# Substitutions in a nanobody aimed at a Desulfovibrionales protein

The target is a cytoplasmic protein from Desulfovibrionales, or possibly one domain of it. The site is a largely helical surface bordered by loops and strands.

Target sequence: MSKTALFAFNGEPMCFMHVLLNAWDLHERGETVRVVVEGKATALLPELVNETHFMHALYAKVVDAGLLAGACRACSGKMGVLGAVRANNIPLLDEMQGHPAVGMYQDAGYRVLMM

Starting nanobody: QVQLQESGGGLVQAGGSLTLSCAVSGLTFSTYIMGWFRQAPGKEREFVAAIGPIIGYTYYTDSVKGRFTISRDNAKNTVFLQMNSLKPEDTAVYYCAAAGLGRGIRSRRRGESDYWGQGTQVTVSS

The two are predicted to dock like this:
Amino acid sequence: MSKTALFAFNGEPMCFMHVLLNAWDLHERGETVRVVVEGKATALLPELVNETHFMHALYAKVVDAGLLAGACRACSGKMGVLGAVRANNIPLLDEMQGHPAVGMYQDAGYRVLMM
Amino acid sequence: QVQLQESGGGLVQAGGSLTLSCAVSGLTFSTYIMGWFRQAPGKEREFVAAIGPIIGYTYYTDSVKGRFTISRDNAKNTVFLQMNSLKPEDTAVYYCAAAGLGRGIRSRRRGESDYWGQGTQVTVSS
């Protein structure tokens, strides 16, 4: 079974939407999928939990299926969203000096895509 | 102090139905993915069903699709498994499981849930 880790860095909503779309498509193909949210993309997280956000239904489906690995702790702090990330029980990732590490996923056999 | 307590197991004839319940305490239930696993004698524990906390997206292992329905009641901190059209192959100890959002409950993967119940026996006779 293939494993894919999608690192969402860009804060543009359309870029993030394609991360979610591909995460779901790979999941439906039977792959193990992890979505890692970092950089400016962390700023989207408080908006995504709002039921009126145009990506909410897709985001909720991805999260409900267990595909969200978490959000970068350092980036969440920098973007001012640390409190919202904690309140929504989104894991904070910090294994590489406060950031998630691509190398950890590579060591675990994941193909890594940076988007 | 997290506790998952299964109930509703028992002996049932093939073609019959059972409802399993799992009462959960010691965690914020509404933020956990809830699921059921089962272990037949001499076999590894296998994924049965899971339900997400946000919109209640459900997913099932193939052998139970159309026969089993997972549901949750966040006000009662309880997850349910309605099992219809039971077959002898469904005989197993059924375990309730809870996973945080970053952990995921995946079919075929043992040991990836954060918390487990003690299990309830389901026996389906011919």

Numbering runs sequentially along each chain, with no antibody scheme. All structures and outcomes here are computed, and none has been confirmed by experiment.

Initially, the binder's CDR2 loop lies against target A60 to A65, with the backbones of its residues 54 to 57 hydrogen bonding to target D64. CDR1 reaches target N89, and CDR3 reaches target V63 and R34. Each candidate makes substitutions in the running best, beginning with this design.

## G to D at position 100, G to Y at 102, R to F at 108

Problem: What do these CDR3 substitutions do to predicted affinity?

Solution: They raise it greatly, and this candidate becomes the running best. Binder Y102 keeps the glycine's backbone hydrogen bond to target R34, adds another to the backbone of target L68, and rests against target G66. Glycine leaves room for a ring, so this fit plausibly helps, though the substitutions are not tested separately. Positions 100 and 108 make no lasting contact before or after. The pose also shifts: binder I55 trades target K61 for Y59, and binder Y57 trades target W24 for A60.

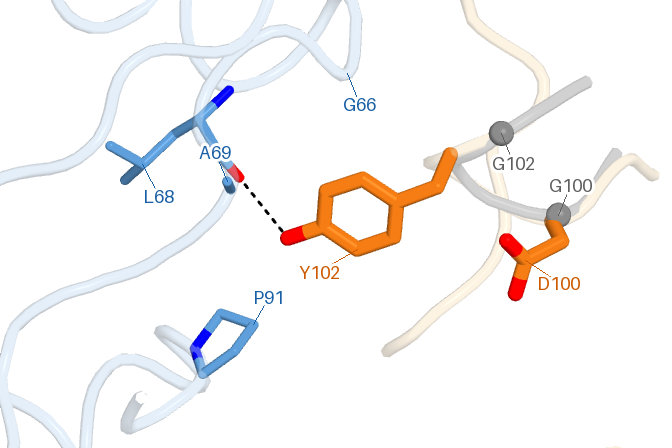
G to Y at 102 and G to D at 100 near target G66 and L68, with the old binder laid onto the new pose (old side chains gray, new orange, target blue). Dashes in these pictures mark polar contacts in a single prediction; the text goes by what most predictions agree on, which may be fewer bonds.

## T to N at position 31, R to I at 109, D to V at 114

Problem: Are these CDR1 and CDR3 substitutions predicted to strengthen binding?

Solution: No, predicted binding is much weaker, and the running best stays. None of the old residues has a persistent contact, and among the new ones only N31 grazes the target, at N89. The effect may be indirect: binder I55 leaves target Y59, and binder Y57 loses its packing against target A60 and D64.

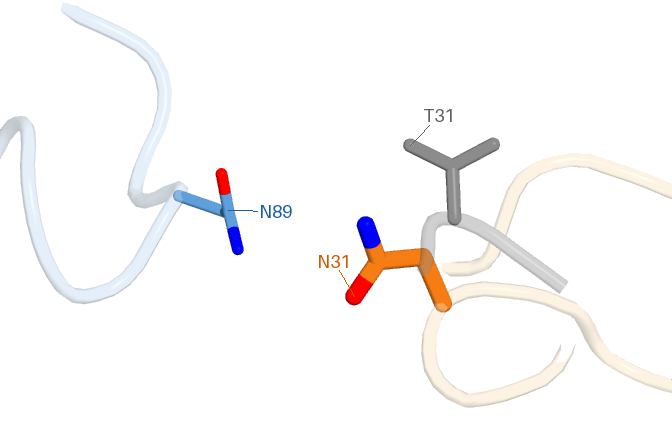
T to N at 31 beside target N89.

## A to G at position 99, R to E at 103, F to R at 108

Problem: Is any binding penalty expected from these CDR3 substitutions?

Solution: Yes, a large predicted penalty, so they are dropped. The binder adopts a different pose, although none of these positions holds the target before or after. Altered loop flexibility or charge could be responsible, but the contacts cannot tell us.

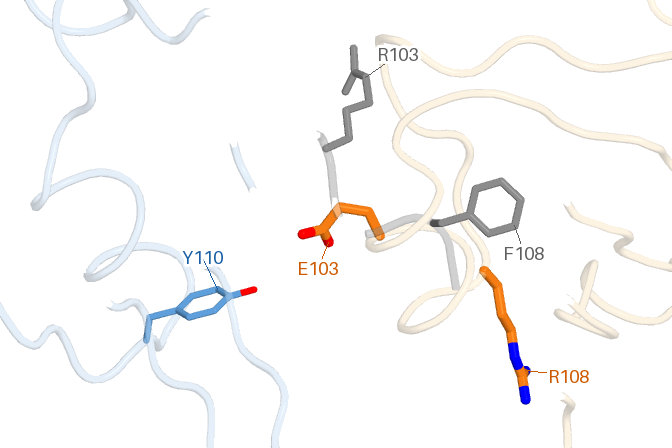
F to R at 108 and R to E at 103 with target Y110, the old binder laid onto the new pose.

## A to G at position 99, R to I at 109, D to V at 114

Problem: Work out how this CDR3 combination affects predicted affinity.

Solution: It lowers it sharply and is discarded. No reliable pose emerges, and the replaced residues have no regular target contacts to explain the loss. Exchanging two charges for hydrophobic groups might change how the loop folds.

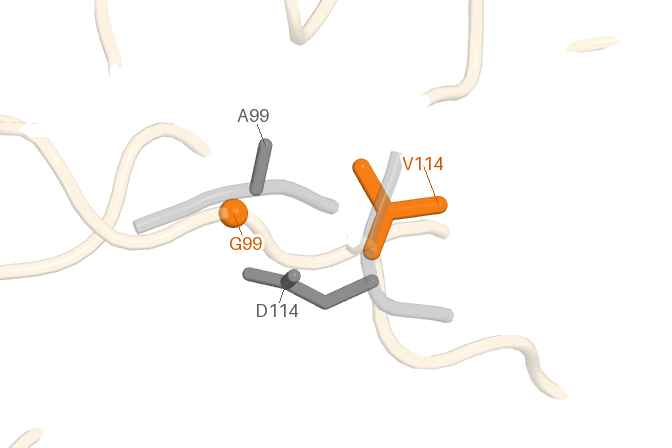
A to G at 99 and D to V at 114, with no target residue close enough to draw.

## T to D at position 31, T to A at 58, R to K at 106, R to I at 109

Problem: Will these substitutions across all three CDRs let the modelled binder engage more strongly?

Solution: No, about as strongly in the model, so the running best stands. Only position 106 is in steady contact. Its arginine hydrogen bonds to target H27 and the backbones of H27 and E31, and packs against H27 and G30. Lysine keeps just the H27 backbone bond and H27 packing. A long, positive side chain may be enough here, as it can still reach a backbone oxygen.

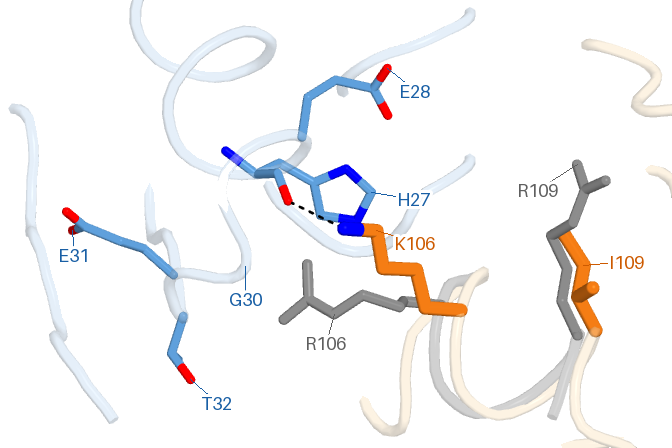
R to K at 106 and R to I at 109, with target H27, G30 and E31.

## S to N at position 30, G to D at 56, Y to R at 57

Problem: Do these CDR1 and CDR2 substitutions carry a predicted binding penalty?

Solution: Yes, a heavy one, and they are rejected. The candidate has no dependable pose. In the running best, S30 only brushes target N89, but G56 and Y57 both bond to target D64 through their backbones, and the ring covers target A60, K61 and D64. Aspartate may repel D64, and arginine may sit poorly beside K61.

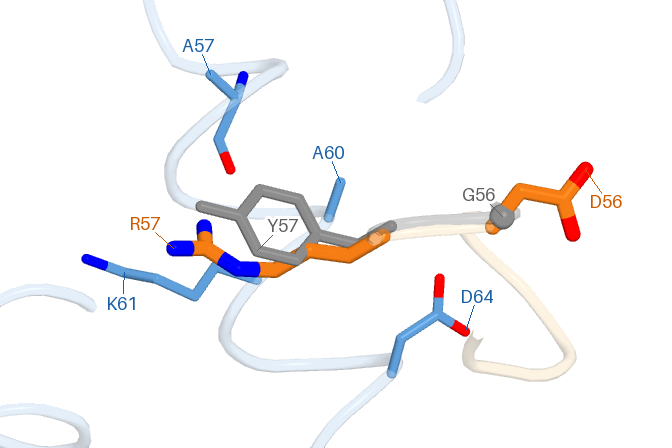
Y to R at 57 and G to D at 56 near target K61 and D64, laid onto the earlier pose.

## G to K at position 52, P to T at 53, Y to G at 102

Problem: What happens to predicted affinity with these CDR2 and CDR3 substitutions?

Solution: It falls steeply, leaving the running best in place. The binder settles elsewhere, with K52 against target M104 and G102 skimming target L93 and Y105. Gone are the light contacts of positions 52 and 53 with target D64, and the tyrosine's hold near target G66. Reshaping CDR2 while removing that ring may undermine the original fit.

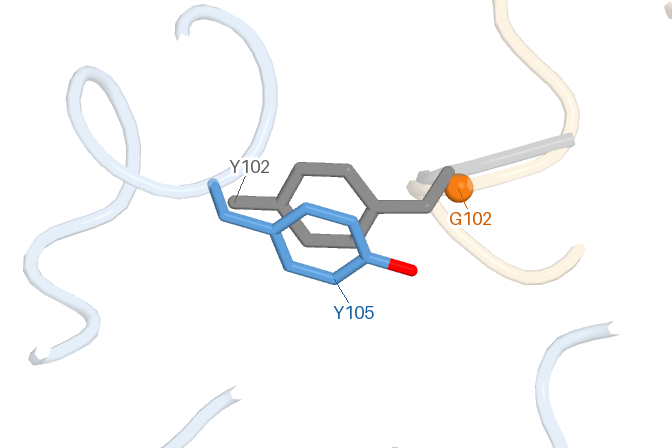
Y to G at 102 near target Y105, with the old binder laid onto the new pose.

## Y to K at position 57, G to S at 104, I to A at 105

Problem: Should we expect a tighter hold from these CDR2 and CDR3 substitutions?

Solution: No, a far looser one is predicted, and they are set aside. The model cannot place the binder with confidence. In the running best, I105 packs against target A65 and bonds to it backbone to backbone, with G104 just alongside. Alanine offers less nonpolar surface, while lysine at 57 replaces a broad ring with a positive charge near target K61. Either could contribute.

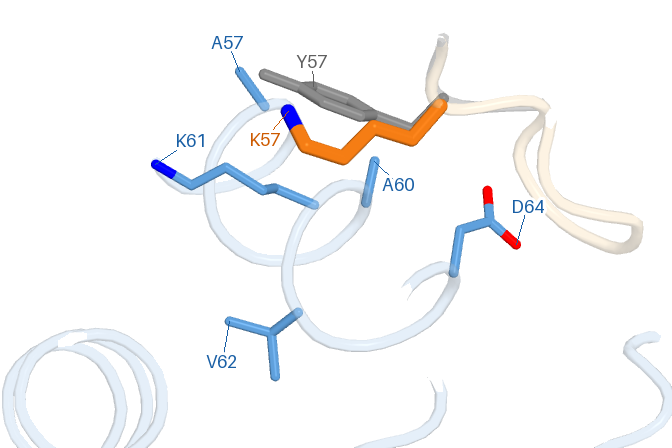
Y to K at 57 near target A60, K61 and D64, laid onto the earlier pose.

## G to N at position 52, P to Y at 53, Y to M at 102

Problem: Is there a predicted cost to binding from these CDR2 and CDR3 substitutions?

Solution: Yes, a large one, so none is kept. No convincing pose remains. Binder G52 and P53 hardly meet target D64, but may shape the loop that grips it. Methionine at 102 also lacks the ring and hydroxyl that tyrosine presents near target G66 and L68.

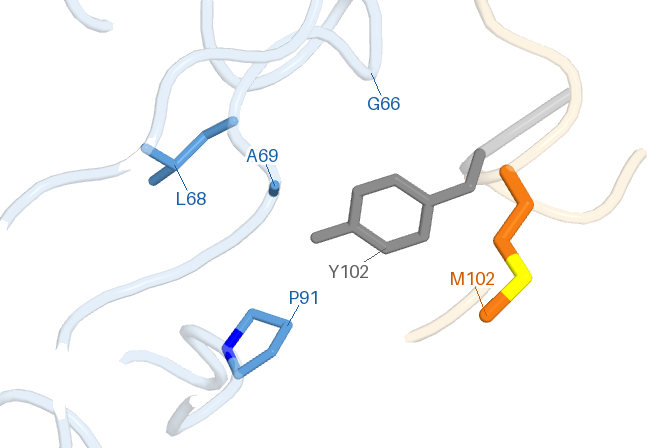
Y to M at 102 near target G66 and L68, laid onto the earlier pose.

## P to L at position 53, Y to F at 57, Y to R at 59, R to T at 106

Problem: Say how these CDR2 and CDR3 substitutions change predicted affinity.

Solution: They reduce it greatly and are dropped. The pose becomes uncertain. The candidate replaces binder Y59, which bonds to the backbones of target K61 and A65, and shortens the side chain reaching target H27 and E31. With the proline also gone, we cannot judge whether phenylalanine alone would serve at 57.

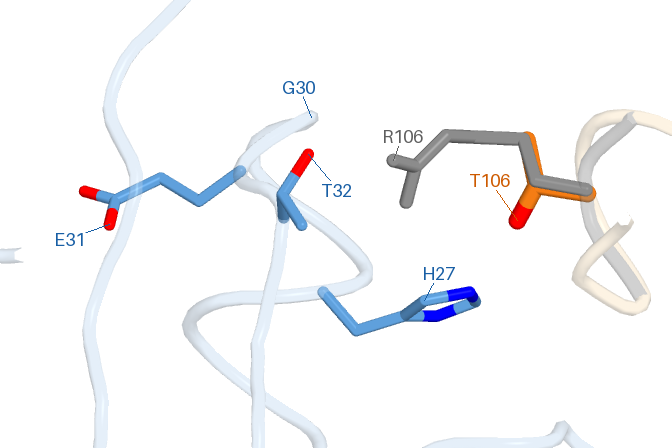
R to T at 106 near target H27, G30 and E31, laid onto the earlier pose.

## S to N at position 30, L to P at 101, Y to G at 102

Problem: Will these CDR1 and CDR3 substitutions give stronger predicted engagement?

Solution: No, much weaker, and the running best is retained. Leucine packs against target D64 and G66, whereas proline only grazes G66. Glycine keeps the backbone bond to target R34 but loses the G66 packing and L68 bond. Binder R106 also loses its bond to target E31, while position 30 still just brushes target N89. Thinner coverage around G66 is a likely cause.

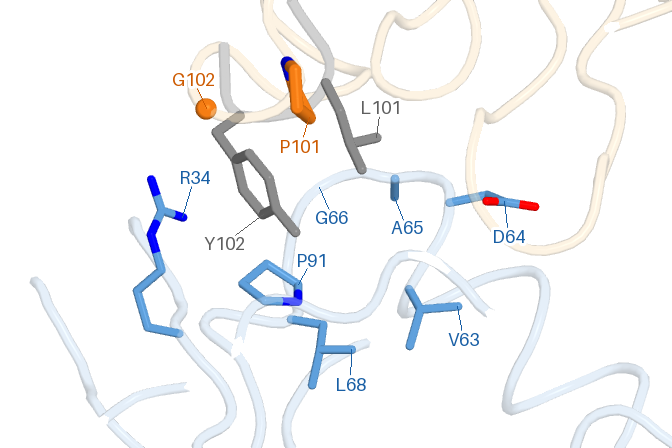
Y to G at 102 and L to P at 101 near target R34, D64, G66 and L68.

## T to N at position 31, A to G at 99, R to E at 103, D to V at 114

Problem: Is any binding penalty predicted for these CDR1 and CDR3 substitutions?

Solution: None; the model shows a clear gain, and this candidate becomes the running best. The contacts do not explain it: none of these positions holds the target before or after, and binder Y59 even loses its bond to target A65. Each substitution has already appeared in a much poorer candidate, which suggests that its effect depends on the accompanying changes.

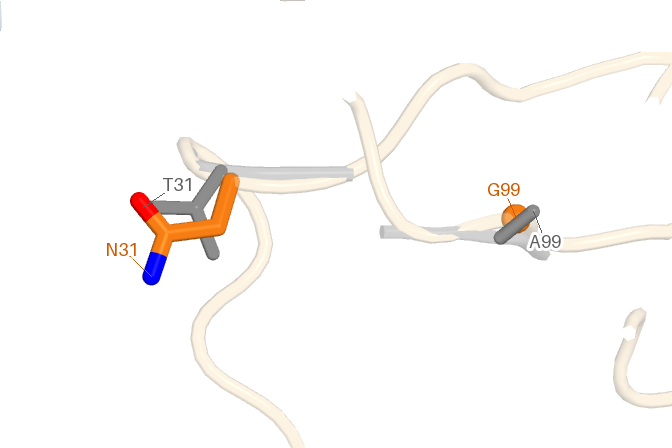
T to N at 31 and A to G at 99, with no target residue near enough to draw.

## L to V at position 101, Y to W at 102, G to Y at 104, I to N at 105

Problem: What does this set of CDR3 substitutions do to predicted affinity?

Solution: It lowers it greatly and is not kept. There is no trustworthy pose. In the running best, these residues lie along target D64 to G66, with Y102 now holding only G66. Larger rings may crowd this stretch, while shorter valine and polar asparagine may cover it less well.

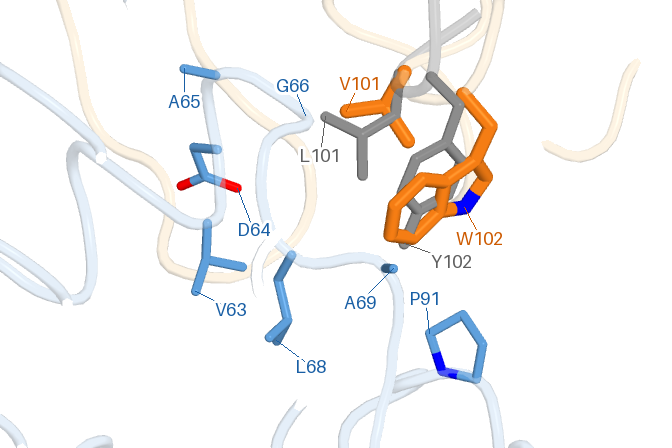
Y to W at 102 and L to V at 101 near target D64, G66 and L68, laid onto the earlier pose.

## P to G at position 53, Y to R at 57, G to S at 104, I to W at 105

Problem: Does the model expect firmer binding with these CDR2 and CDR3 substitutions?

Solution: No, predicted binding is far weaker, so the running best holds. No pose is well supported. Glycine may loosen CDR2, and arginine removes the ring lying across target A60, K61 and D64. Both smaller and larger replacements for binder I105 have now accompanied losses, hinting at a close fit against target A65, though other substitutions always come with them.

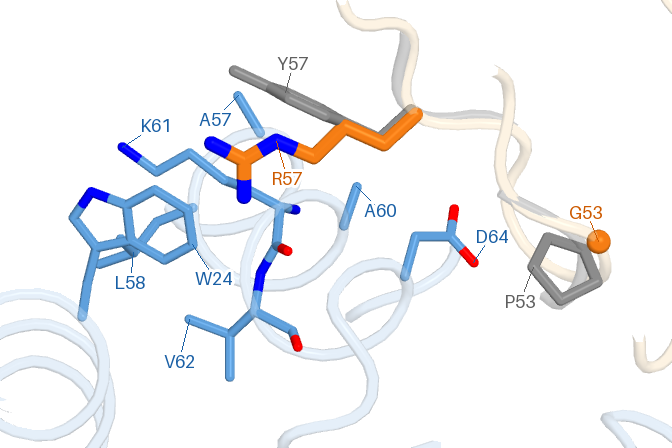
Y to R at 57 and P to G at 53 near target A60, K61 and D64, laid onto the earlier pose.

## I to L at position 55, D to G at 100, E to R at 103, R to T at 106

Problem: Do these CDR2 and CDR3 substitutions incur a predicted binding cost?

Solution: Yes, a steep one, and they are discarded. Leucine keeps isoleucine's contacts with target Y59, A60 and D64 but loses V49. Threonine bonds to target H27 but seems too short for arginine's other contacts, with G30 and the backbones of H27 and E31. Binder I54 leaves target N89, and binder I105 gains target H27. The reversions at 100 and 103 change no lasting contact of their own.

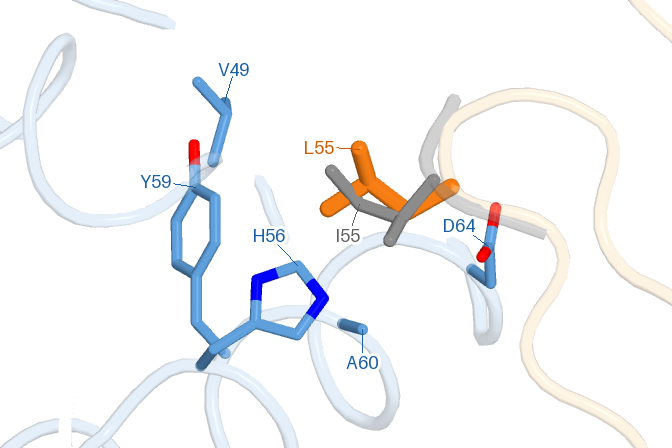
I to L at 55 among target V49, Y59, A60 and D64.

## P to H at position 53, I to E at 55, G to R at 56, R to L at 106

Problem: Where do these CDR2 and CDR3 substitutions take predicted affinity?

Solution: Far downward, so they are rejected. The binder has no reliable placement. Glutamate brings charge to the largely nonpolar patch of target V49, Y59 and A60, and the changes at 53 and 56 may distort the loop around target D64. Leucine's side chain cannot supply arginine's hydrogen bonds near target H27.

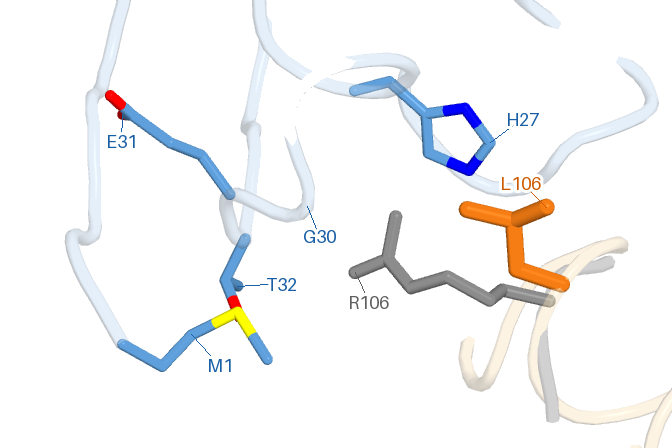
R to L at 106 near target H27, G30 and E31, laid onto the earlier pose.

## G to D at position 56, Y to W at 57, Y to W at 59, L to I at 101

Problem: Will these CDR2 and CDR3 substitutions tighten the modelled interaction?

Solution: No, it is predicted to be much weaker, and nothing carries forward. The pose is again unresolved. Every replacement of binder G56 has accompanied a loss, consistent with little room beside target D64. The tryptophans could also crowd the helix around target K61, and isoleucine may not reproduce leucine's packing against target D64 and G66.

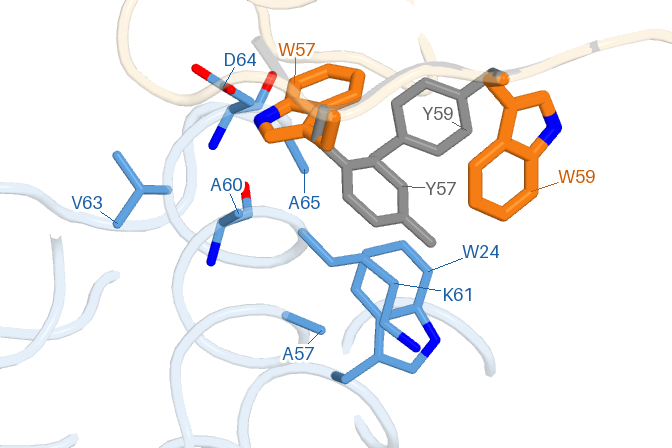
Y to W at 57 and 59 near target W24, K61 and A65, laid onto the earlier pose.

## I to L at position 55, Y to G at 102, R to T at 106

Problem: Is a binding penalty expected from these CDR2 and CDR3 substitutions?

Solution: Yes, a large predicted penalty, and the running best is unchanged. Here leucine keeps all of isoleucine's contacts and adds target H56, so CDR3 is the likelier source. Glycine gives up target G66 and merely skims R34, while threonine retains only a bond to target H27. Binder I54 again leaves target N89.

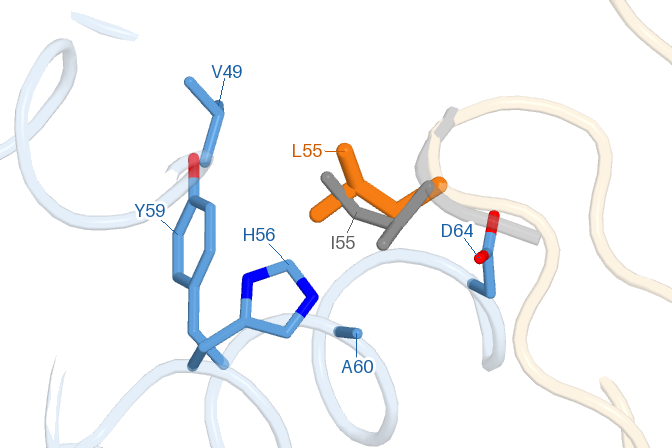
I to L at 55 among target V49, H56, Y59 and A60.

## The overall best design

The best design combines the first and twelfth candidates, carrying N31, G99, D100, Y102, E103, F108 and V114. It is predicted to bind far better than the start, with a confidently modelled interface.

Final sequence: QVQLQESGGGLVQAGGSLTLSCAVSGLTFSNYIMGWFRQAPGKEREFVAAIGPIIGYTYYTDSVKGRFTISRDNAKNTVFLQMNSLKPEDTAVYYCAAGDLYEGIRSFRRGESVYWGQGTQVTVSS

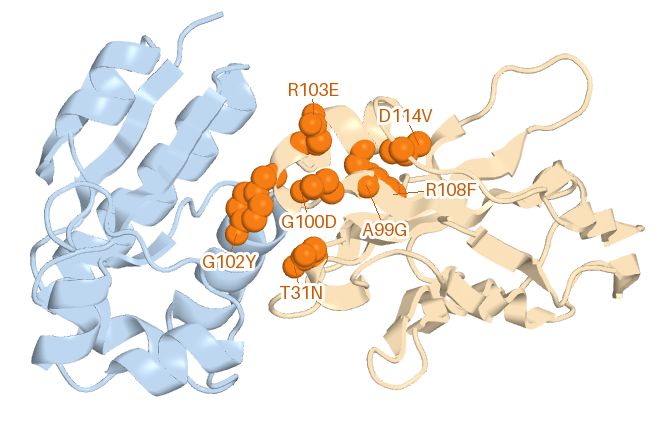
The whole final complex, target pale blue and binder pale orange, with side chains that differ from the start as orange spheres.

## What this target wants

Because substitutions always come in groups, these preferences are inferences. The predictions favor a CDR2 whose backbone at positions 54 to 57 hydrogen bonds to target D64. They favor aliphatic side chains at 54, against target V63 and N89, and at 55, against target V49, Y59 and A60. Glycine suits 56, and tyrosine at 57 covers target A60, K61 and D64.

In CDR3, they favor leucine at 101 and tyrosine at 102 around target G66, isoleucine at 105 against target A65, and a long, positive side chain at 106 reaching target H27. Arginine makes more contacts there, though lysine appears tolerated.

The predictions argue against charge at binder positions 55 to 57, replacing G52, P53 or G104, removing the ring at 102, and putting a short or nonpolar residue at 106. Positions away from the interface can shift predicted affinity either way, so they are best judged in combination.